# Mutating a minibinder against a phage major capsid protein

The starting design was a three-helix minibinder of 63 residues, set against a phage major capsid protein from Enterobacterales.

Target sequence: MTFREETSSFAWASDSPEFNSIEAAKSPAVYAKTLESSLRIGLNGIKSDVESVNSVFPVEFLPNRTETPTPIVRHLFNDRGAVVATNGDWSKPKKAVAMAGSEIFVEPSNKAILLSYSIPLYDFKVESGFTHATLIGDMNNIVDNILKDINAKVASQLADSKLVRKVDGGKLAGKLFDKGQDILDAITEATDSALGANVDDYGLVIHEDLVKALASVARRSGFGGEDGIEEMLGTDFCSYNGEDKGVFLMPKAFTGLSFAPPKVDGEWFTTILTRDTDRQAFVLEVIGKLYILNEATTEIKDGIRKDAAVLPVVTNITFTK

Starting design: SKRAREEMRRRQRNQVRIVIYEAYARGVPDEVIERFVERFIRLGQQPPTPEQLEAVLDELRAA

Here is the predicted structure of the unmutated complex.
Amino acid sequence: MTFREETSSFAWASDSPEFNSIEAAKSPAVYAKTLESSLRIGLNGIKSDVESVNSVFPVEFLPNRTETPTPIVRHLFNDRGAVVATNGDWSKPKKAVAMAGSEIFVEPSNKAILLSYSIPLYDFKVESGFTHATLIGDMNNIVDNILKDINAKVASQLADSKLVRKVDGGKLAGKLFDKGQDILDAITEATDSALGANVDDYGLVIHEDLVKALASVARRSGFGGEDGIEEMLGTDFCSYNGEDKGVFLMPKAFTGLSFAPPKVDGEWFTTILTRDTDRQAFVLEVIGKLYILNEATTEIKDGIRKDAAVLPVVTNITFTK
Amino acid sequence: SKRAREEMRRRQRNQVRIVIYEAYARGVPDEVIERFVERFIRLGQQPPTPEQLEAVLDELRAA
């Protein structure tokens, strides 16, 4: 078998003119099963899409084996490798100091985010005829819409949390696209002061309107507009939409998204495909329950963490009008 | 380039979706298709390689 033959077999499904021009089978059941399987692959491949669309929250996604996620244990060695300079008295050596370390436990938020989507797949739309291009477009749009909703919900919960460090990013009165440098400066200042954040250890979550302002700066600075924002910022980002325009700084070592017990091991969501005879449609339901892991603590009181002080490791940069 | 990687991942994702559609349309047993779906879910963070896609296509052709 030659590489050309394998490549032809490989191109068979999506780039073949024969498949792209062929009317898809007019079976509502086949379409519904295909959509369910495709969503399971797409939604559970969320991390594999981070580089392609900037539409996935830049934190670790954790499958959970229990109803309440297990805390993540991190070690923070603030004085690791510290050097004590002495002022010249060689006759009195300093006592060795044990390297101090803190255990940081990243707990799930107290409030779960409930995800519930209902996608009616009407018989008449399937039976009117599809091409493979139409099917691809529908599947991509549904995944994109679910991801956008997840990002909005996570950002909204973080914005409302008293356990998130609020930083005043300044005033954005006037033309927003002229404020891109101010936004960049606010991000830089907040990053310099954030616990556990450095250039490579955090991700940014940026309101869609602020992304447009940053794209203007990226273009003027030679980074190529919106495609160059990650290079200009030096780290991953994704966008969200919502009423309040802000930026979230997410230290990757101290944050995560955890999904409540999956129905199938290794999956983030439960899907249910049912038949609605009154509407002559299959209905695909997608159900998820997730927690934000952002409540970092350095204490355990009697083996119970509920009374421990919480460190605000997530930073929310807010802007006024 | 990042744009080239994004387009390749999109094409690979769309190939998988079309293969799943054709498998259901041809009446491949659901349990065979489920093994295929689970294989791609377990790949999660990485797009399938050409070899992984060809192996799945061979399995579907045999079913």

The binder's first helix lay across the target helices bearing Thr34 and Ile136, its second covered target Arg40 and Ile41, and its third reached the target's N-terminal region. All structures and outcomes here were computed, with no binding measurements behind them. Each mutant was compared with its parent, the working design (the best so far).

## Glutamate 6 to glutamine, arginine 17 to lysine

Binder Glu6 grazed target Val53, while Arg17 lay against target Ser38 and Met139 and hydrogen-bonded to Asn140. The pair was predicted to be strongly deleterious and was dropped. No reliable pose emerged, leaving the cause unclear.

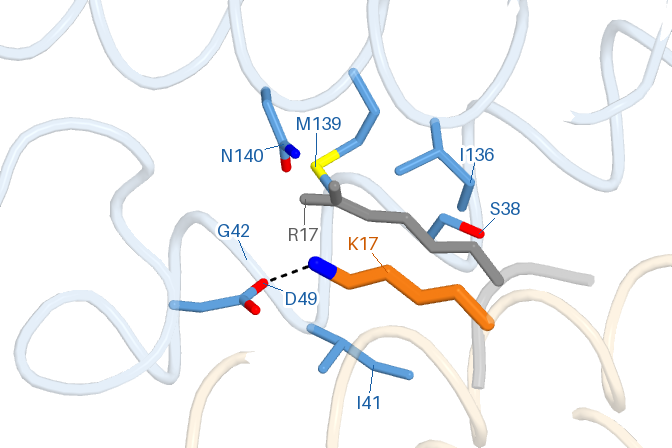
Arginine 17 to lysine, with the old side chain gray, the new one orange and target residues, including Ser38, Met139 and Asn140, blue. Only one of the repeated predictions is pictured each time, with dashes for its possible hydrogen bonds; the text goes by what most predictions agree on, which may be fewer bonds.

## Tyrosine 21 to glutamate, valine 37 to phenylalanine

Binder Tyr21 nestled among target Ala25, Val30, Thr34, His132 and Leu135; Val37 touched target Ile41. A large predicted loss ruled this mutant out. It could not be placed confidently, perhaps because glutamate brought charge into a largely nonpolar patch or phenylalanine crowded the interface.

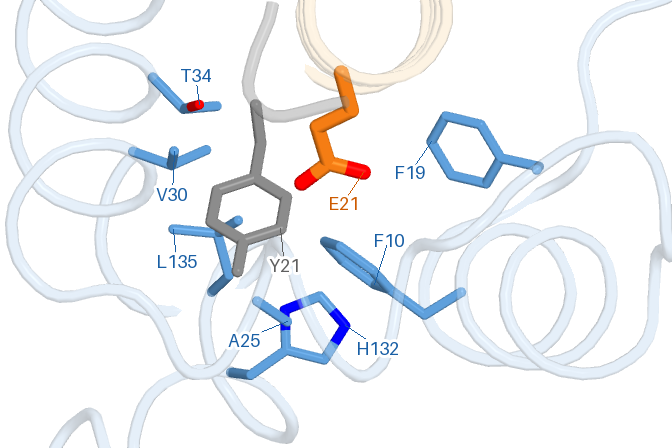
Tyrosine 21 to glutamate, near target Val30, Thr34 and Leu135.

## Glutamate 6 to glutamine, aspartate 30 to tyrosine

Binder Glu6 brushed target Val53, and Asp30 formed a salt bridge with target Lys33. The mutant ranked worse and was discarded. Gln6 made no steady contact, and Tyr30 rested against the lysine, probably a poor substitute for charge pairing.

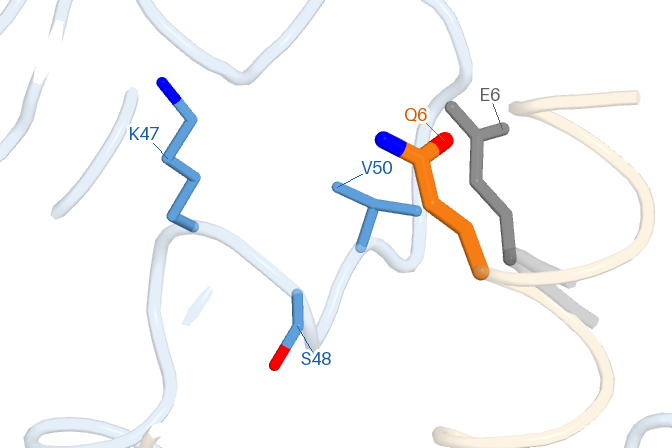
Glutamate 6 to glutamine near target Lys47, Ser48 and Val50, with the old binder overlaid on the new pose.

## Glutamate 22 to isoleucine, glutamate 34 to proline

Binder Glu22 touched target Phe19 and hydrogen-bonded to His132; Glu34 paired with target Arg40. This mutant was expected to be a much weaker binder, so the starting design stayed. Its pose was uncertain; proline may have disrupted the second helix.

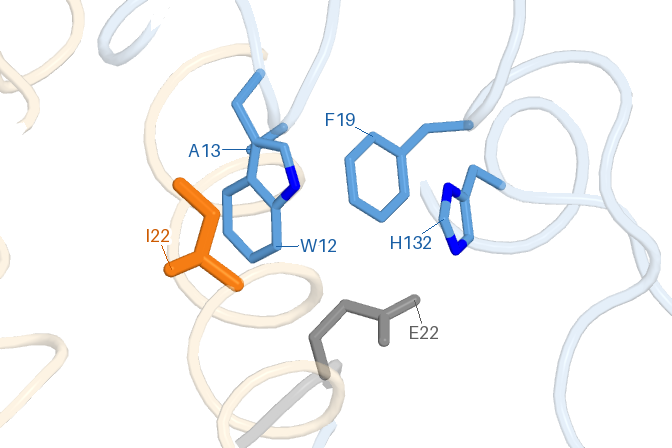
Glutamate 22 to isoleucine, overlaid on the earlier pose near target Phe19 and His132.

## Arginine 9 to alanine, tyrosine 21 to serine

Binder Arg9 had no steady partner, whereas Tyr21 filled the patch around target Val30 and hydrogen-bonded to the Ala25 backbone. The pair was predicted to be beneficial and was carried forward. Ser21 touched only target Thr34. The binder shifted: Glu22 lost its contacts, Ile18 reached target Phe19, and Gln45 hydrogen-bonded to the target backbone at Asn44 and Gly266. The smaller serine may have allowed this reseating.

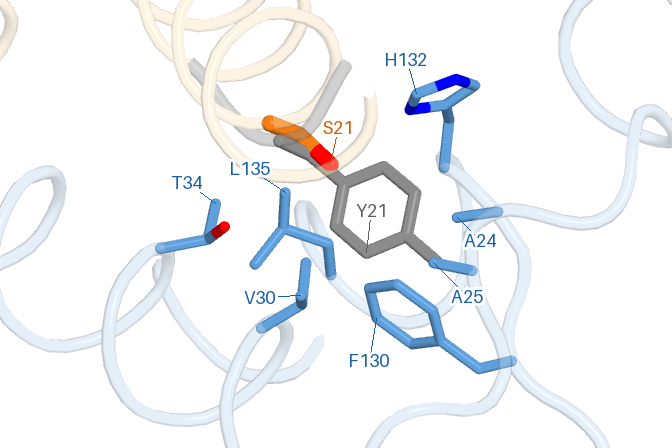
Tyrosine 21 to serine, near target Val30, Thr34 and His132.

## Arginine 5 to isoleucine, glutamate 54 to leucine

Binder Arg5 skimmed target Glu51, and Glu54 now lacked a steady partner. The result was a predicted loss, and neither mutation stayed. Ile5 made no steady contact, while Leu54 met target Arg4. An accompanying shift cost Ser21, Gly44 and Gln45 of the binder contacts that may have outweighed the new ones.

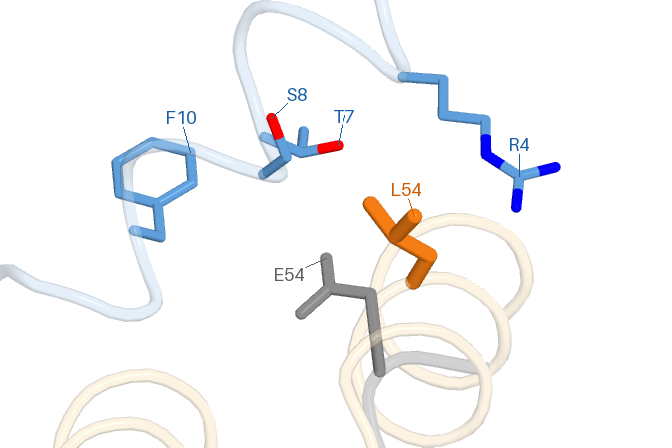
Glutamate 54 to leucine, near target Arg4 and Phe10.

## Alanine 9 to arginine, isoleucine 20 to leucine

Binder Ala9 had no lasting contact, and Ile20 lightly touched target Thr34, Ser37 and Ile41. This mutant ranked better and became the working design. The restored Arg9 grazed target Ser48, Leu20 additionally brushed target Ser38, and a shift brought binder Arg13 against target Glu51. Such light contacts did not clearly explain the gain.

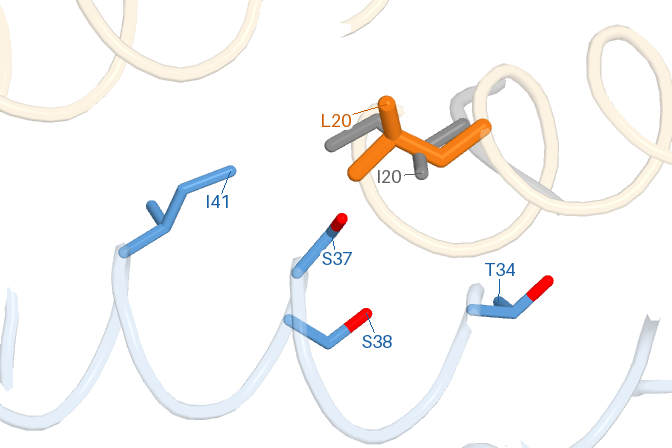
Isoleucine 20 to leucine, near target Thr34, Ser37, Ser38 and Ile41.

## Arginine 17 to alanine, glycine 44 to phenylalanine

Binder Arg17 contacted target Met139 and Asn140, while the Gly44 backbone hydrogen-bonded to target Ser48. Together the mutations were predicted to be helpful, and both were kept. Ala17 sat against target Leu135 and Met139; Phe44 just reached target Asn44. In the shifted pose, binder Arg10 and Arg13 engaged target Asn140. Alanine plausibly suited the nonpolar surface while these arginines took over the polar role, though its effect was not isolated.

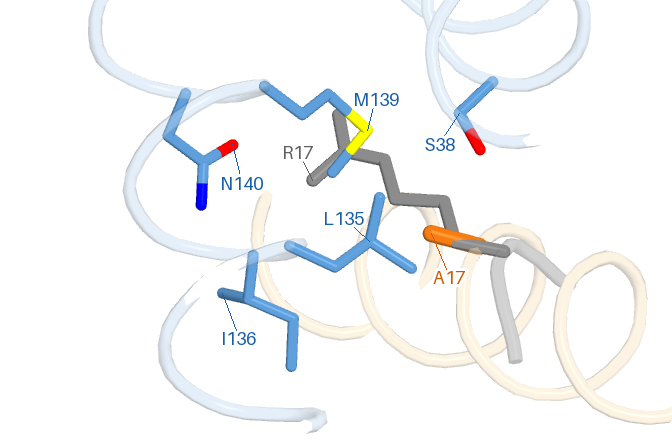
Arginine 17 to alanine, near target Leu135, Met139 and Asn140.

## Lysine 2 to arginine, valine 19 to leucine

Binder Lys2 formed a salt bridge with target Glu230 and hydrogen-bonded to the Phe237 backbone; Val19 had no steady partner. The pair was predicted to be harmful and was set aside. Leu19 remained unengaged. Arg2 kept only the salt bridge, suggesting that its broader tip fitted less well.

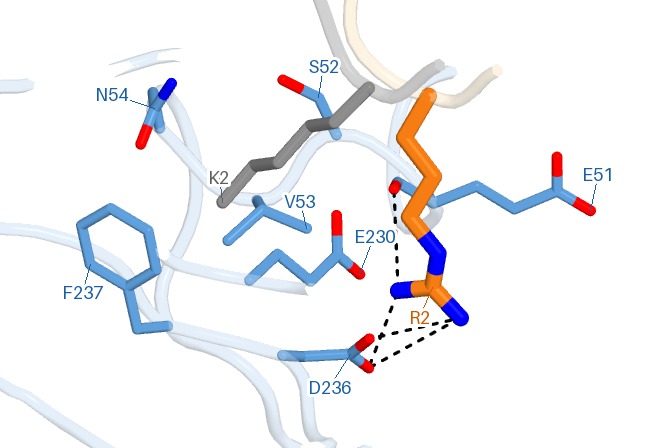
Lysine 2 to arginine, near target Glu230 and Phe237.

## Arginine 3 to alanine, arginine 61 to phenylalanine

Binder Arg3 paired with target Asp227, while Arg61 made no regular contact. Expected to be a weaker binder, this mutant was not retained. Ala3 only grazed the aspartate, and Phe61 met target Phe3. As the pose shifted, binder Glu34 left target Arg40 and replaced binder Asp30 as partner to target Lys33. The lost salt bridges probably outweighed the aromatic contact.

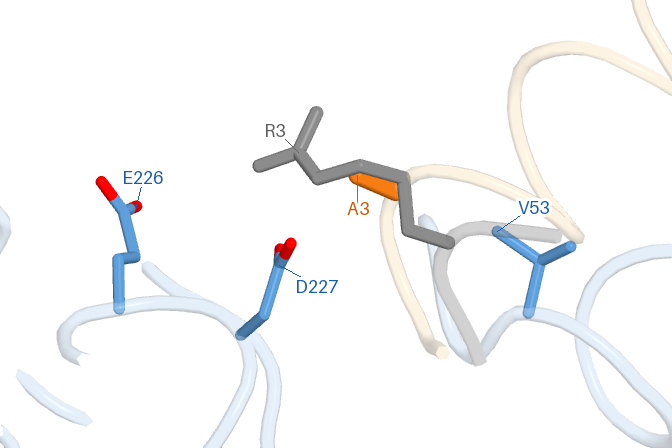
Arginine 3 to alanine, near target Glu226 and Asp227.

## Glutamate 6 to proline, isoleucine 41 to tyrosine

Binder Glu6 rested on target Val53, and binder Ile41 sat among target Arg40, Asn44, Gly266 and Glu267. The mutant ranked far worse and was rejected. Pro6 lost its contact, although Tyr41 hydrogen-bonded to the target backbone at Arg40 and Ile41. Proline may have distorted the first helix, or tyrosine's bulk may have forced the accompanying shift.

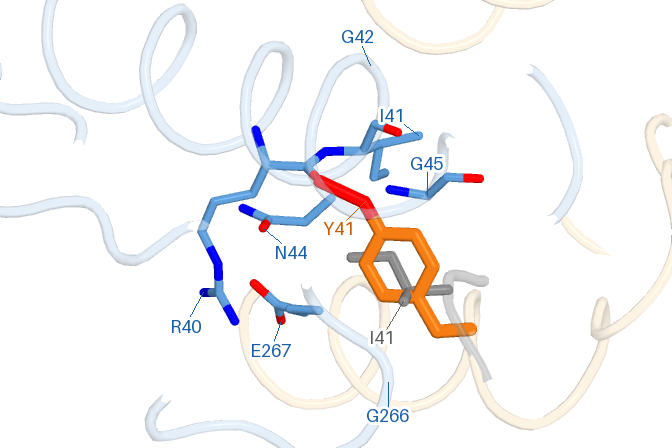
Isoleucine 41 to tyrosine, near target Arg40, Asn44 and Glu267.

## Asparagine 14 to glutamine, tyrosine 24 to arginine

Binder Asn14 touched target Ile136 and hydrogen-bonded to Asn140; Tyr24 lay on target Lys33 and Thr34 and hydrogen-bonded to Ser37. The predicted loss was large, and the working design stood. No dependable pose was found. Arginine may have been repelled by the lysine, or glutamine may have been too long.

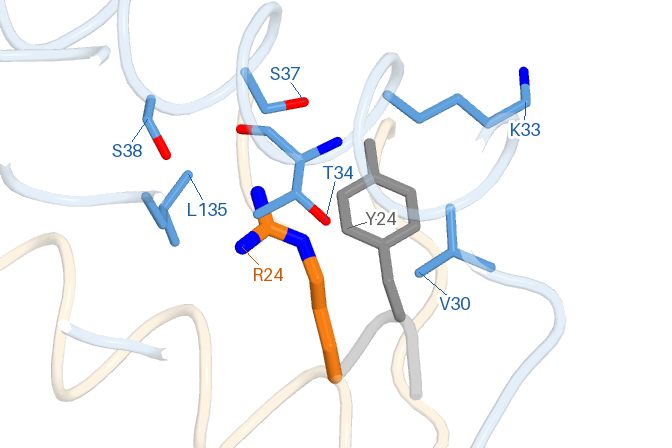
Tyrosine 24 to arginine, overlaid on the earlier pose near target Lys33, Thr34 and Ser37.

## Arginine 10 to asparagine, alanine 17 to glutamate

Binder Arg10 touched target Asn140 and paired with Asp144, while Ala17 faced target Leu135 and Met139. Predicted to be very harmful, the pair was dropped. The mutant had no convincing pose, plausibly because it removed a salt bridge and pressed a charge against nonpolar side chains.

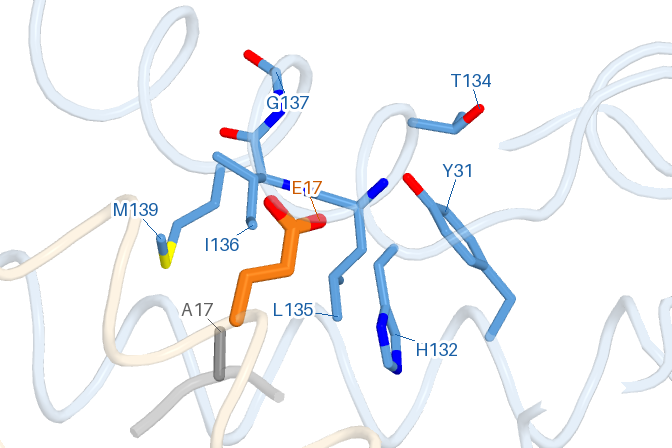
Alanine 17 to glutamate, overlaid on the earlier pose near target Leu135 and Met139.

## Glutamate 38 to tyrosine, glutamine 45 to methionine

Binder Glu38 leaned on target Val264, and Gln45 brushed target Lys47, Asp265 and Gly266. The mutations were predicted to be neutral and were not adopted. Tyr38 kept the valine contact and Met45 settled on target Gly266, suggesting a tolerant edge of the interface.

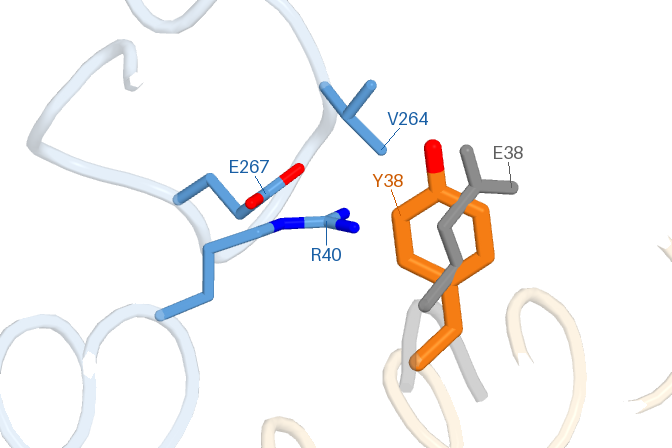
Glutamate 38 to tyrosine, near target Arg40, Val264 and Glu267.

## Valine 19 to alanine, glutamate 38 to glutamine

Binder Val19 lacked a steady partner, while Glu38 touched target Val264. This pair was predicted to be harmless but brought no gain, leaving the working design unchanged. Ala19 stayed unengaged and Gln38 grazed target Arg40, so neither position seemed to contribute much.

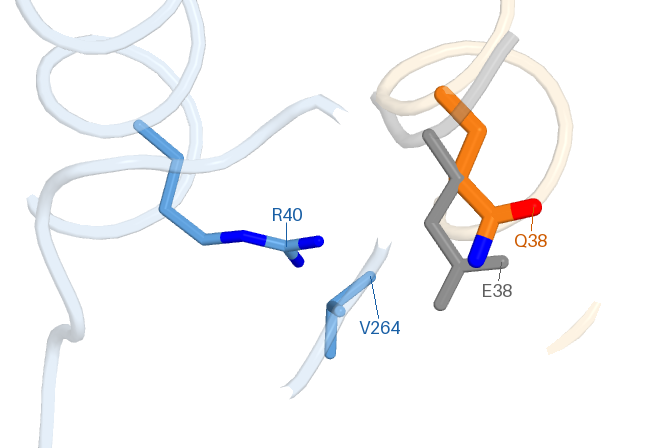
Glutamate 38 to glutamine, near target Arg40 and Val264.

## What the predictions favored

The best design ranked far better than the start and had a confidently predicted interface. It carried arginine 17 to alanine, isoleucine 20 to leucine, tyrosine 21 to serine and glycine 44 to phenylalanine.

Final design: SKRAREEMRRRQRNQVAIVLSEAYARGVPDEVIERFVERFIRLFQQPPTPEQLEAVLDELRAA

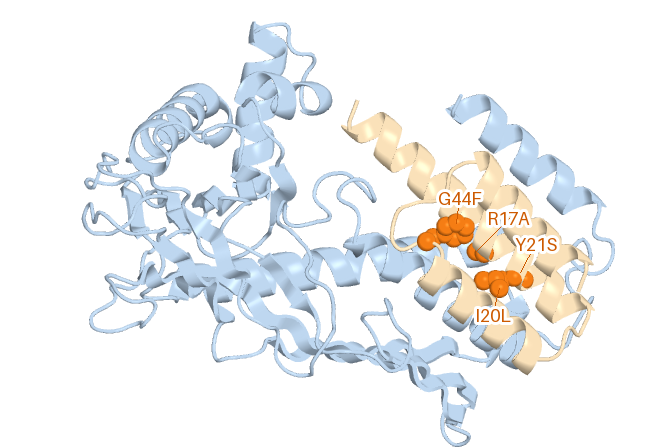
The final complex, with the target pale blue, the binder pale orange and side chains that differ from the start as orange spheres.

The predictions favored a nonpolar center: binder Ala17 and Ile18 against the target helix bearing Leu135, Ile136 and Met139, and binder Val16, Val37 and Phe40 around target Ile41. Nearby, they favored leucine at binder position 20, a small residue at 21 and isoleucine at 41. Hydrogen bonds ran from binder Arg13 and Asn14 to target Asn140, and from binder Tyr24 to target Ser37.

Complementary charges surrounded this center. Binder Lys2, Arg3 and Arg10 met target Glu230, Asp227 and Asp144, while binder Asp30 and Glu34 met target Lys33 and Arg40. Although paired mutations left individual effects uncertain, the predictions favored preserving these salt bridges and avoiding helical prolines, glutamate at binder positions 17 and 21, and arginine at 24.